# Reading substitutions in a nanobody designed against a bacteriocin immunity protein

Target, a bacteriocin immunity protein from Lactobacillales: MAKNDKEIDILNDVINLLIQEDLTTDERSILQLAKQRLERHLYFPRIISDLEQSFTPLAMQQKLSKSLSPLYLKITSQEFKNKYQGFGYGLGMNFGGGGGNF

Starting nanobody: QVQLQESGGGLVQAGGSLRLSCAASGTIDNIVFMGWYRQAPGKEREFVAAILYSGSTKYADSVKGRFTISRDNAKNTVYLQMNSLKPEDTAVYYCAVVGRVYDPYSLANYWGQGTQVTVSS

Predicted starting complex, target first:
Amino acid sequence: MAKNDKEIDILNDVINLLIQEDLTTDERSILQLAKQRLERHLYFPRIISDLEQSFTPLAMQQKLSKSLSPLYLKITSQEFKNKYQGFGYGLGMNFGGGGGNF
Amino acid sequence: QVQLQESGGGLVQAGGSLRLSCAASGTIDNIVFMGWYRQAPGKEREFVAAILYSGSTKYADSVKGRFTISRDNAKNTVYLQMNSLKPEDTAVYYCAVVGRVYDPYSLANYWGQGTQVTVSS
């Protein structure tokens, strides 16, 4: 597992988003906290879980800024979750089917 | 293309229960969540409940403790059990799938046609 490479990838995504002008104040605060945690090398699966938890209500209200869609889709993708949220949880046995299944 | 079919709506007396179903079909690549929204006459569509890929659930404050969302992974189907219904729950209820279907960079929202729920006093 290339743990440090993915952490750097996500940190770069967050930094690039923070220079965008179309984010809301709430979205900026969420990203700034994630940036601080990533820079301090805090527990990556928790940082990702907290990002998802913070952005999901915005997506549910249809208020998530368009610029955030690629990051949100990345951290919620089945590939990403299998690598980084499956750690310690064993998701493969309890989830029905492959690709596209709910 | 994702197609969503809602069922289970109807007329019920206050205090009663209904169970809504939503079956998703078509090409589904990466679902972030499936859920329910509702729209009462003259109001904007509002979030009701959702279930995420992980199995985690989210509810609007107005329905917490009364509504329960669940899913059947084998059927790509979600259910909304609505208990202790009130006249203010009267609305058209829409199923939604949110995620990526064709474009890896854009969040897509797919909606059903809706099912009417009417709660009489």

The site spans a helical surface of the target, including T56, A59, M60, P70, Y72 and L73, and loop residues such as Q62 and the terminal F102. All structures and binding outcomes here are computed, not measured in an assay.

Each variant is compared with the template, the best design so far. Numbering runs sequentially along each chain, not by an antibody scheme. Residues belong to the nanobody unless marked as the target's.

## 1. N30S+A50S+L107Y

N30 in CDR1 touches target S77, A50 in CDR2 touches target M60, and L107 in CDR3 lies against target Y72 and L73. How does this variant's predicted binding compare with the template's?

Result: It is predicted to bind more weakly, and the starting design remains the template. The complex cannot be placed reliably. Tyrosine may crowd the leucine's space, or serine may be too polar beside methionine.

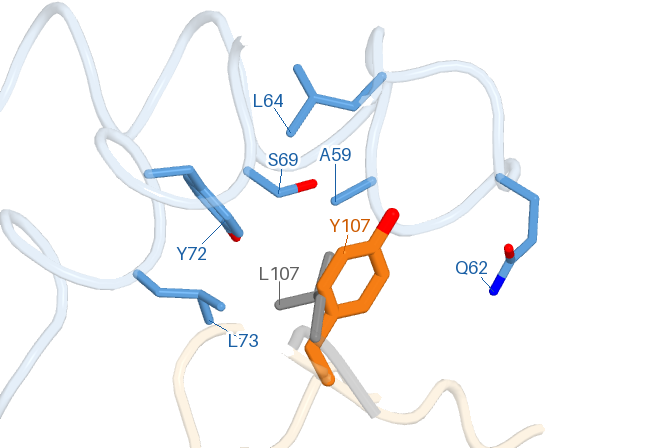
L107Y near target Y72 and L73, with the old side chain gray, the new one orange and target residues blue, as in all close-ups. Throughout, dashed lines are the polar contacts of just the one model drawn; the text counts only contacts that most of the models share.

## 2. Y53R+S56R

In CDR2, Y53 rests against target Q78, while S56 has no lasting contact. Is predicted binding tightened or loosened?

Result: Tightened, by the look of the model, and this variant becomes the template. R53 hydrogen-bonds to target Q78 and the backbone of target T76, and touches target S77. R56 only grazes target Q53. Arginine's reach and hydrogen-bond donors plausibly suit this polar patch, though the two substitutions are not separated.

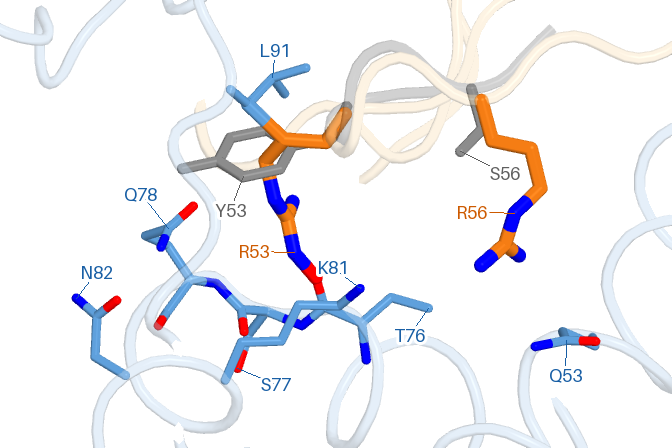
Y53R+S56R with target Q53, T76, S77 and Q78.

## 3. A50P+V97L

A50 touches target M60, and V97 in CDR3 has no steady partner. True or false: these substitutions weaken predicted binding.

Result: True, the predicted loss is large, and the template stays. No dependable binding arrangement emerges. Proline removes a backbone hydrogen-bond donor and may distort the strand beneath target M60, though leucine could also contribute.

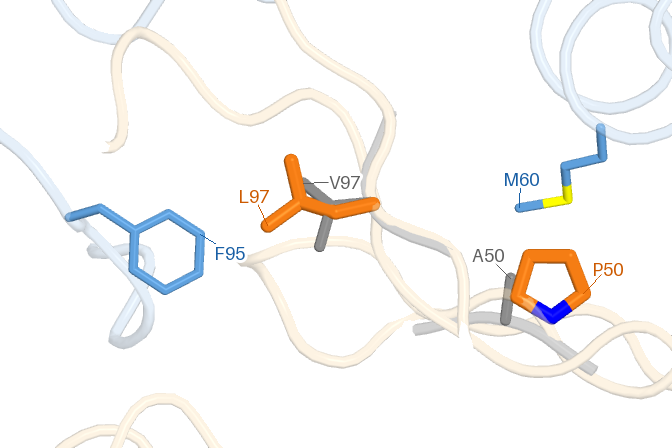
A50P+V97L laid onto the template's pose, with target M60 and F95.

## 4. R53S+R100Y+L107Y

R53 bonds to target T76 and Q78. In CDR3, R100 touches target L73, and L107 touches target Y72 and L73. Does this variant reduce predicted affinity?

Result: Yes, predicted affinity falls sharply, so it is dropped. Its position on the target is uncertain. Serine is probably too short to replace arginine's bonds, and two added rings may crowd target L73.

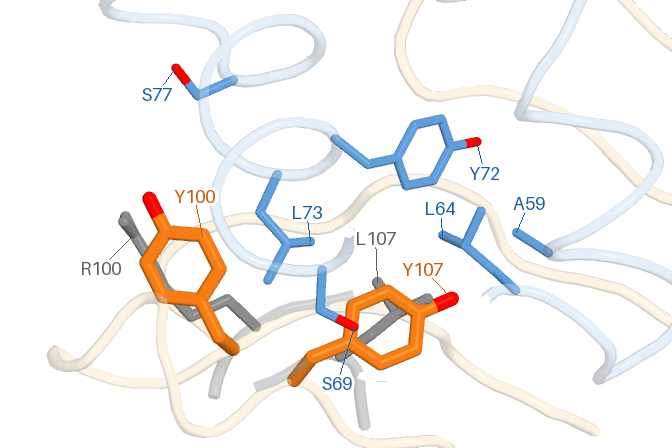
L107Y and R100Y near target Y72, L73 and S77.

## 5. N30D+K58Y

N30 touches target S77, and K58 in CDR2 lies along target M60. Would you expect these substitutions to loosen the modelled hold?

Result: No, the modelled hold is about the same, and the template stays. D30 adds a hydrogen bond to the backbone of target Q78, and Y58 spreads across target T56, P57 and M60. However, L52 loses target M60 and R100 loses target L73, which may offset the gains.

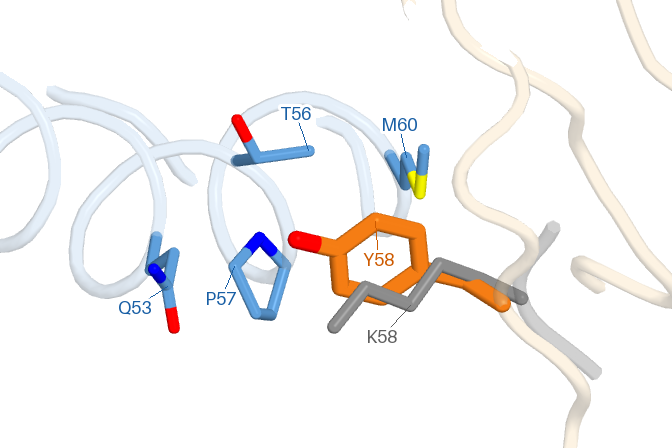
K58Y with target T56, P57 and M60.

## 6. R56A+L107M

R56 grazes target Q53, and L107 sits against target Y72 and L73. Does this pair improve predicted binding, or is it a liability?

Result: It is a predicted liability and is not kept. A56 reaches nothing, while M107 retains both of leucine's partners. So small a contact change explains little. Arginine's charge or leucine's branched shape may matter.

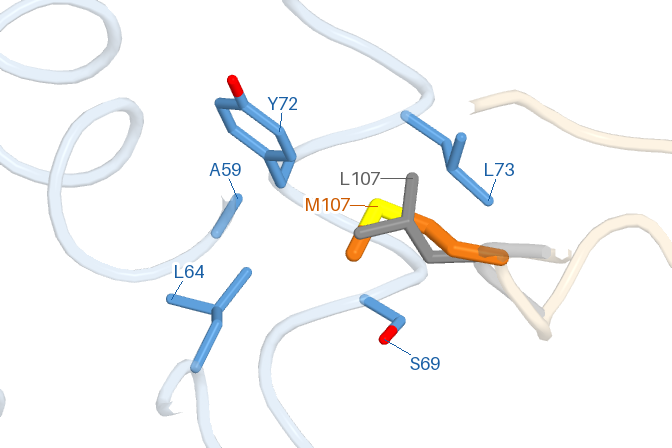
L107M with target S69, Y72 and L73.

## 7. M34T+S54D

Neither M34 in CDR1 nor S54 in CDR2 has a steady target contact in this template. Describe the variant's predicted binding relative to it.

Result: It is predicted to bind more tightly and becomes the template. The nanobody shifts, T34 meets target F102, and salt bridges join D54 to target K81 and R56 to target E52. Threonine may leave room for the phenyl ring, and the charge pairs may outweigh D54's proximity to the similarly charged target E52.

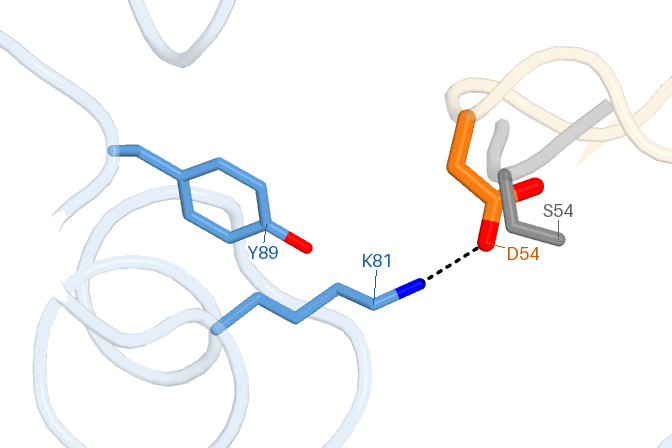
S54D with target K81 and Y89.

## 8. V98F+R100K+N109A

In CDR3, V98 has no steady partner, R100 touches target L73, and N109 hydrogen-bonds to target Q62. Is modelled binding tightened or loosened?

Result: Tightened, the prediction suggests, and all three carry forward. F98 lies against target Q62, K100 keeps target L73, and L52 gains target T56, while A109 makes no contact. The ring's broad face may more than repay the lost hydrogen bond, but no substitution is tested alone.

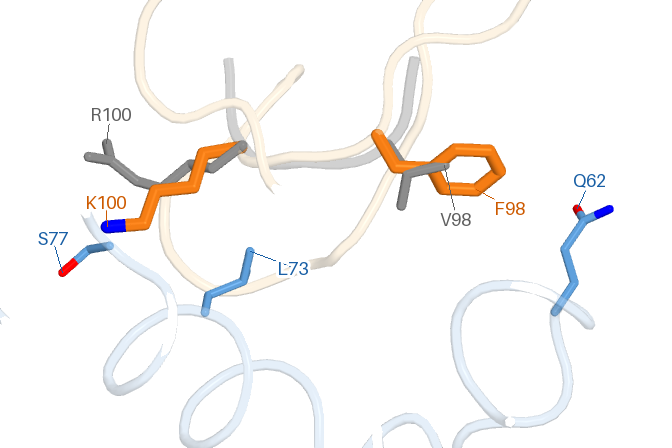
R100K and V98F with target Q62, L73 and S77.

## 9. K58F+V97L+F98N

K58 touches target M60, V97 now touches target F102, and F98 covers target Q62. True or false: this variant is a weaker binder in the model.

Result: True, it is predicted to be weaker, and the template stays. F58 meets target T56 and M60. N98 and framework Y37 hydrogen-bond to target Q62, and L107's backbone bonds to target S69, but L97 only brushes target F102. The added bonds apparently do not make up for poorer packing.

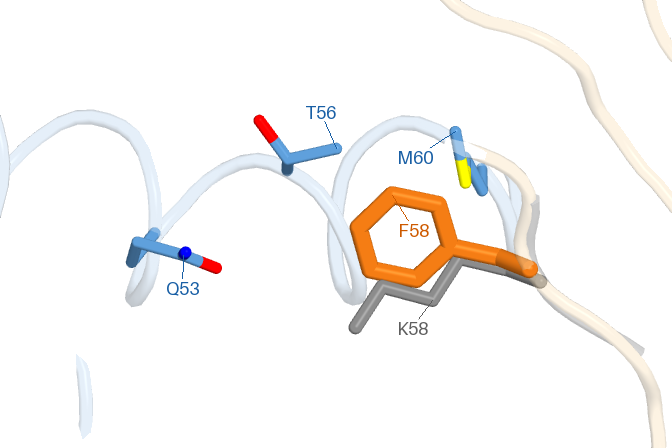
K58F with target Q53, T56 and M60.

## 10. F33L+K58M

F33 in CDR1 lies against target A59 and M60, and K58 also flanks that methionine. Does this pair reduce predicted affinity?

Result: Yes, predicted affinity drops steeply, and the variant is discarded. No trustworthy pose is found. Both new residues are hydrophobic, so this patch may need shape as well, such as F33's flat ring.

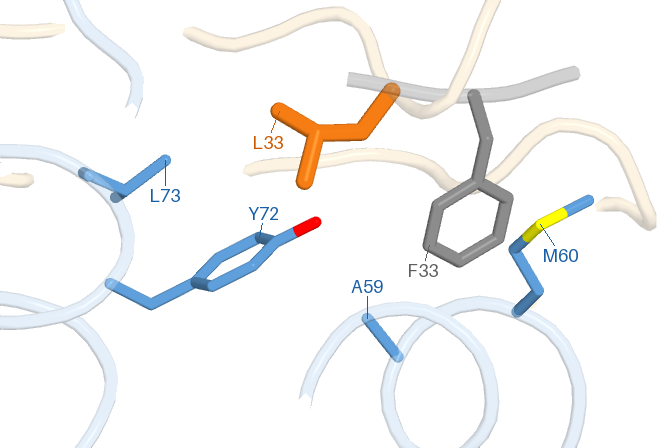
F33L near target A59, M60 and Y72.

## 11. V32L+G99A

V32 in CDR1 touches target Y72 and T76, and G99 in CDR3 skims target L73. Would you expect the modelled hold to loosen?

Result: Yes, it loosens greatly in the model, so the template stays. L32 trades target T76 for target L73, and A99 has no steady contact. R53 loses its bond to target Q78, and L107 leaves target Y72. Extra bulk at either position may disturb the loops' fit against the helix.

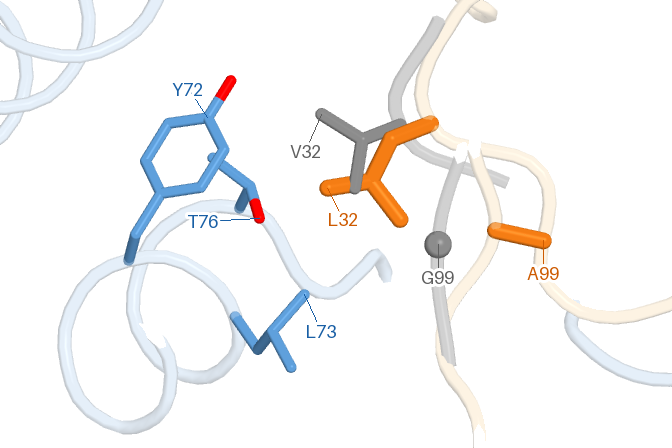
V32L+G99A with target Y72, L73 and T76.

## 12. Y105N+S106Q

In CDR3, Y105 rests on target P70, and S106 brushes target S69 and L73. Is this pair a predicted improvement or a liability?

Result: Neither; it is predicted to be about neutral and is not kept. N105 still touches target P70, and Q106 adds a faint contact with target K66. D54's bridge to target K81, which comes and goes between models, reappears. This edge seems to tolerate uncharged polar residues.

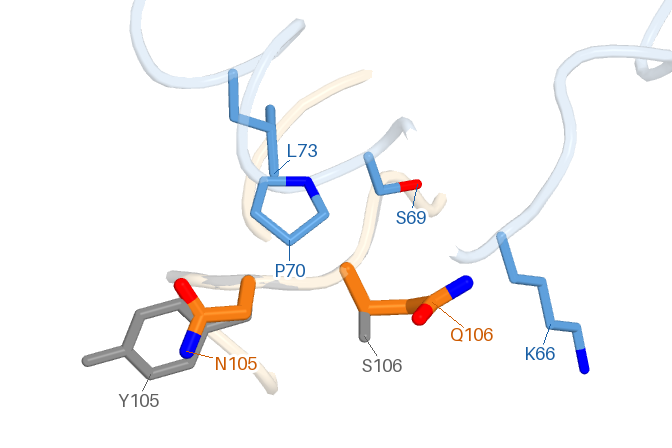
Y105N+S106Q with target K66, S69, P70 and L73.

## 13. T34I+G99D

T34 touches target F102, and G99 skims target L73. How does predicted binding compare with the template's?

Result: It is predicted to be much weaker, and the template stays. The pose moves, and D99 finds no partner. I34 keeps target F102 and I51 gains it, but framework A24 loses it, and V32 leaves target Y72 and T76. Even the D54 salt bridge does not compensate. Position 99 may need glycine's smallness or backbone freedom.

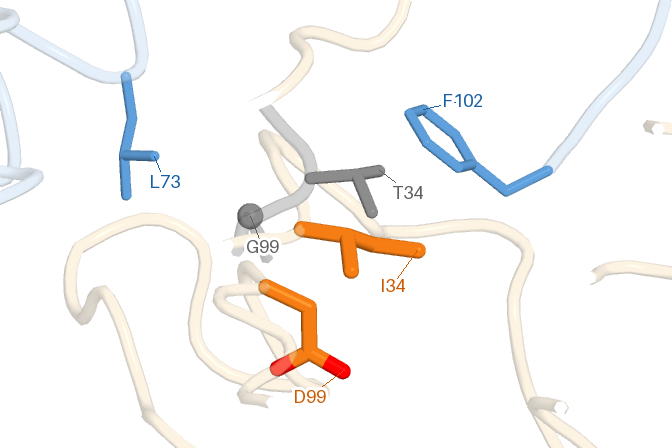
T34I+G99D with target L73 and F102.

## 14. V97I+G99A+L107M

V97 touches target F102, G99 skims target L73, and L107 lies against target Y72. Is predicted binding tightened or loosened?

Result: Loosened considerably, judging by the model, so none is kept. I97 retains target F102, and A99 has no partner. M107 moves to target L73, which Y105 also gains, and D54 bridges to target K81, but V32 loses target T76. All three variants replacing G99 fare badly and lose that contact, which implicates the glycine without isolating it.

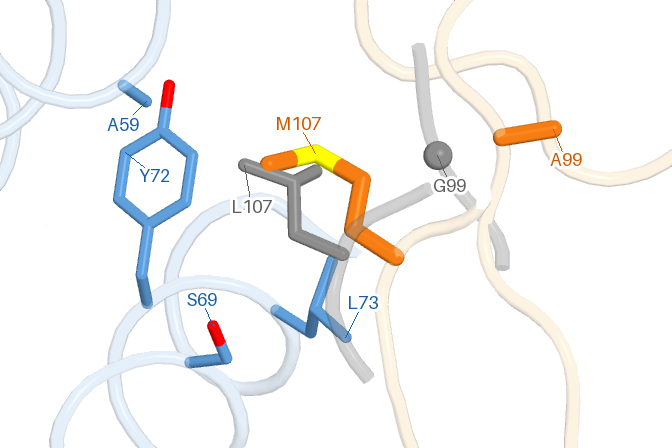
L107M and G99A with target S69, Y72 and L73.

## 15. A50V+R53I

A50 touches target M60, and R53 hydrogen-bonds to target Q78. True or false: this pair weakens predicted binding.

Result: True, it is predicted to be far weaker, and the template stays. V50 keeps target M60 while L52 loses it, suggesting crowding. I53 cannot form a side-chain hydrogen bond and merely grazes target K81, N101 and F102. D54 again bridges to target K81, without rescuing the variant.

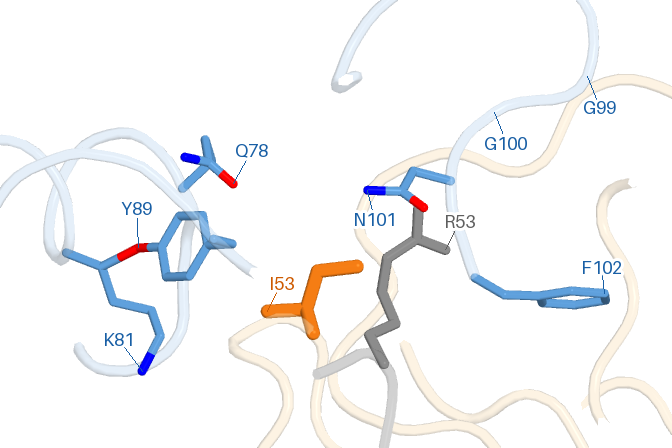
R53I with target Q78, K81, N101 and F102.

## 16. T34S+F98M+S106D

T34 touches target F102, F98 covers target Q62, and S106 brushes target S69 and L73. Does this variant reduce predicted affinity?

Result: Yes, computed affinity falls markedly, and it is set aside. D106 gains a salt bridge to target K66 and a hydrogen bond to target S69. But the pose shifts: S34, A24 and framework R71 lose target F102, L52 loses target T56, and M98 only skims target A59 and Q62. The lost packing probably outweighs the new polar bonds.

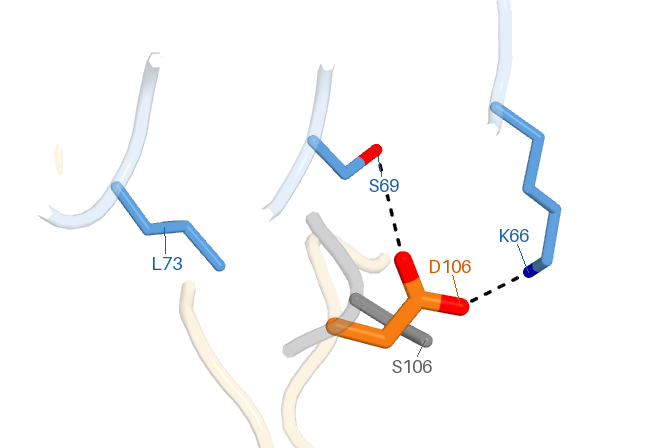
S106D with target K66, S69 and L73.

## 17. N30D+K58Y+S106Q

N30 now has no steady partner, K58 touches target M60, and S106 brushes target S69 and L73. Would you expect the modelled hold to loosen?

Result: No, it is predicted to tighten, and this variant becomes the template. Y58 spans target T56, P57 and M60, Q106 additionally grazes target K66, and D30 makes no contact. Tyrosine's wider coverage is a plausible cause. N30D+K58Y is neutral in variant 5, where other contacts are lost, so the benefit may depend on the surrounding sequence.

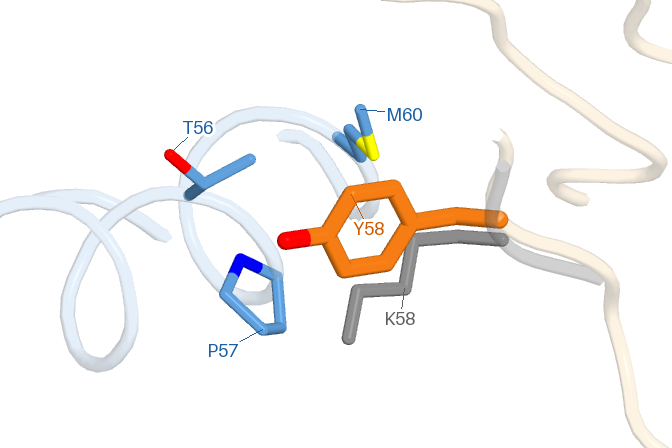
K58Y with target T56, P57 and M60.

## 18. I31V+P104S+Y105N

I31 in CDR1 touches target F102. In CDR3, P104 skims target L73 and Y105 rests on target P70. Do these substitutions improve predicted binding or harm it?

Result: Neither, according to the model, and the template stays. V31 and S104 lose their contacts, N105 keeps target P70, and D54 approaches the similarly charged target E52. The lost contacts seem peripheral, and position 105 again manages without a ring.

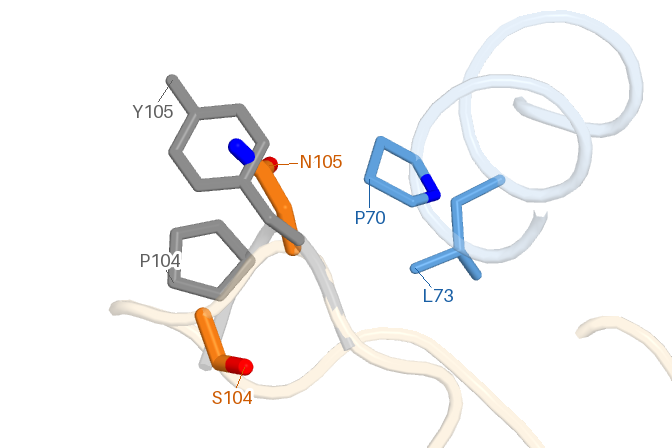
Y105N and P104S with target P70 and L73.

## 19. F33Y+Y58F

F33 lies against target A59 and M60, and Y58 spans target T56, P57 and M60. Describe predicted binding when the first gains a hydroxyl and the second loses one.

Result: It is predicted to be much weaker, and the template stays. Y33 hydrogen-bonds to the backbone of target A59 and M60, and L107 gains target L73. However, F58 keeps only target M60, and framework F47 loses target Q61. Burying a hydroxyl at 33 may cost more than its bonds return, or position 58 may need one to seat its ring.

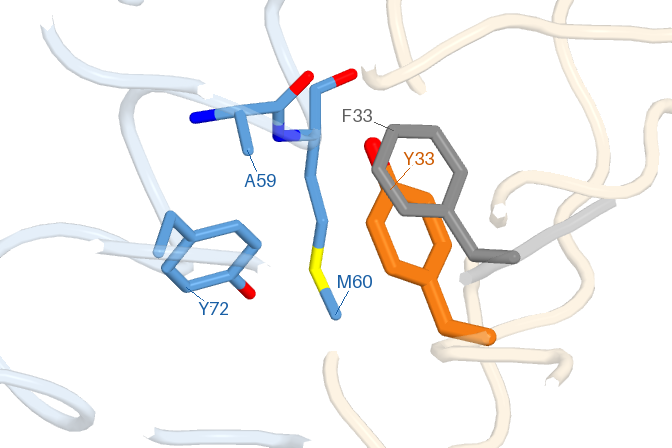
F33Y with target A59, M60 and Y72.

## What this target wants from a binder

The best design is variant 17, predicted to bind far better than the start, with a confidently modelled interface. It carries N30D+M34T+Y53R+S54D+S56R+K58Y+V98F+R100K+S106Q+N109A.

Final nanobody: QVQLQESGGGLVQAGGSLRLSCAASGTIDDIVFTGWYRQAPGKEREFVAAILRDGRTYYADSVKGRFTISRDNAKNTVYLQMNSLKPEDTAVYYCAVFGKVYDPYQLAAYWGQGTQVTVSS

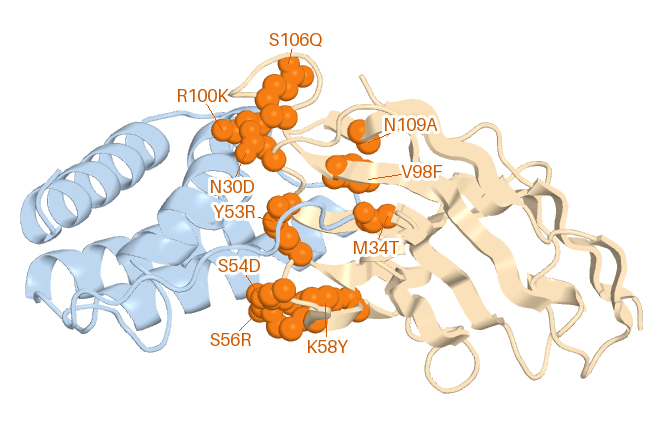
The final complex, with the target pale blue, the nanobody pale orange and side chains that differ from the start as orange spheres.

The predictions favor close packing around two target side chains. Target M60 is surrounded by F33, Y37, F47, A50, L52 and Y58, with phenylalanine preferred at 33, a small alanine at 50 and tyrosine at 58. Target F102 nestles among L4, A24, I31, T34, R71, V78 and V97, where compact, branched residues suit 34 and 97.

Along target Y72, L73 and T76, the models favor V32, G99 and L107, and beside target Q62 an aromatic ring at 98. The polar edge suits long, positive side chains: R53 bonds to target Q78 and R56 pairs with target E52, despite lying near target K81. Positions 31, 104 and 105 appear more forgiving.

Most of these preferences are inferred from combined substitutions. They argue against replacing G99, enlarging residues at 32, 50, 97 or 107, removing the CDR2 arginines, or giving up packing to gain a hydrogen bond or salt bridge.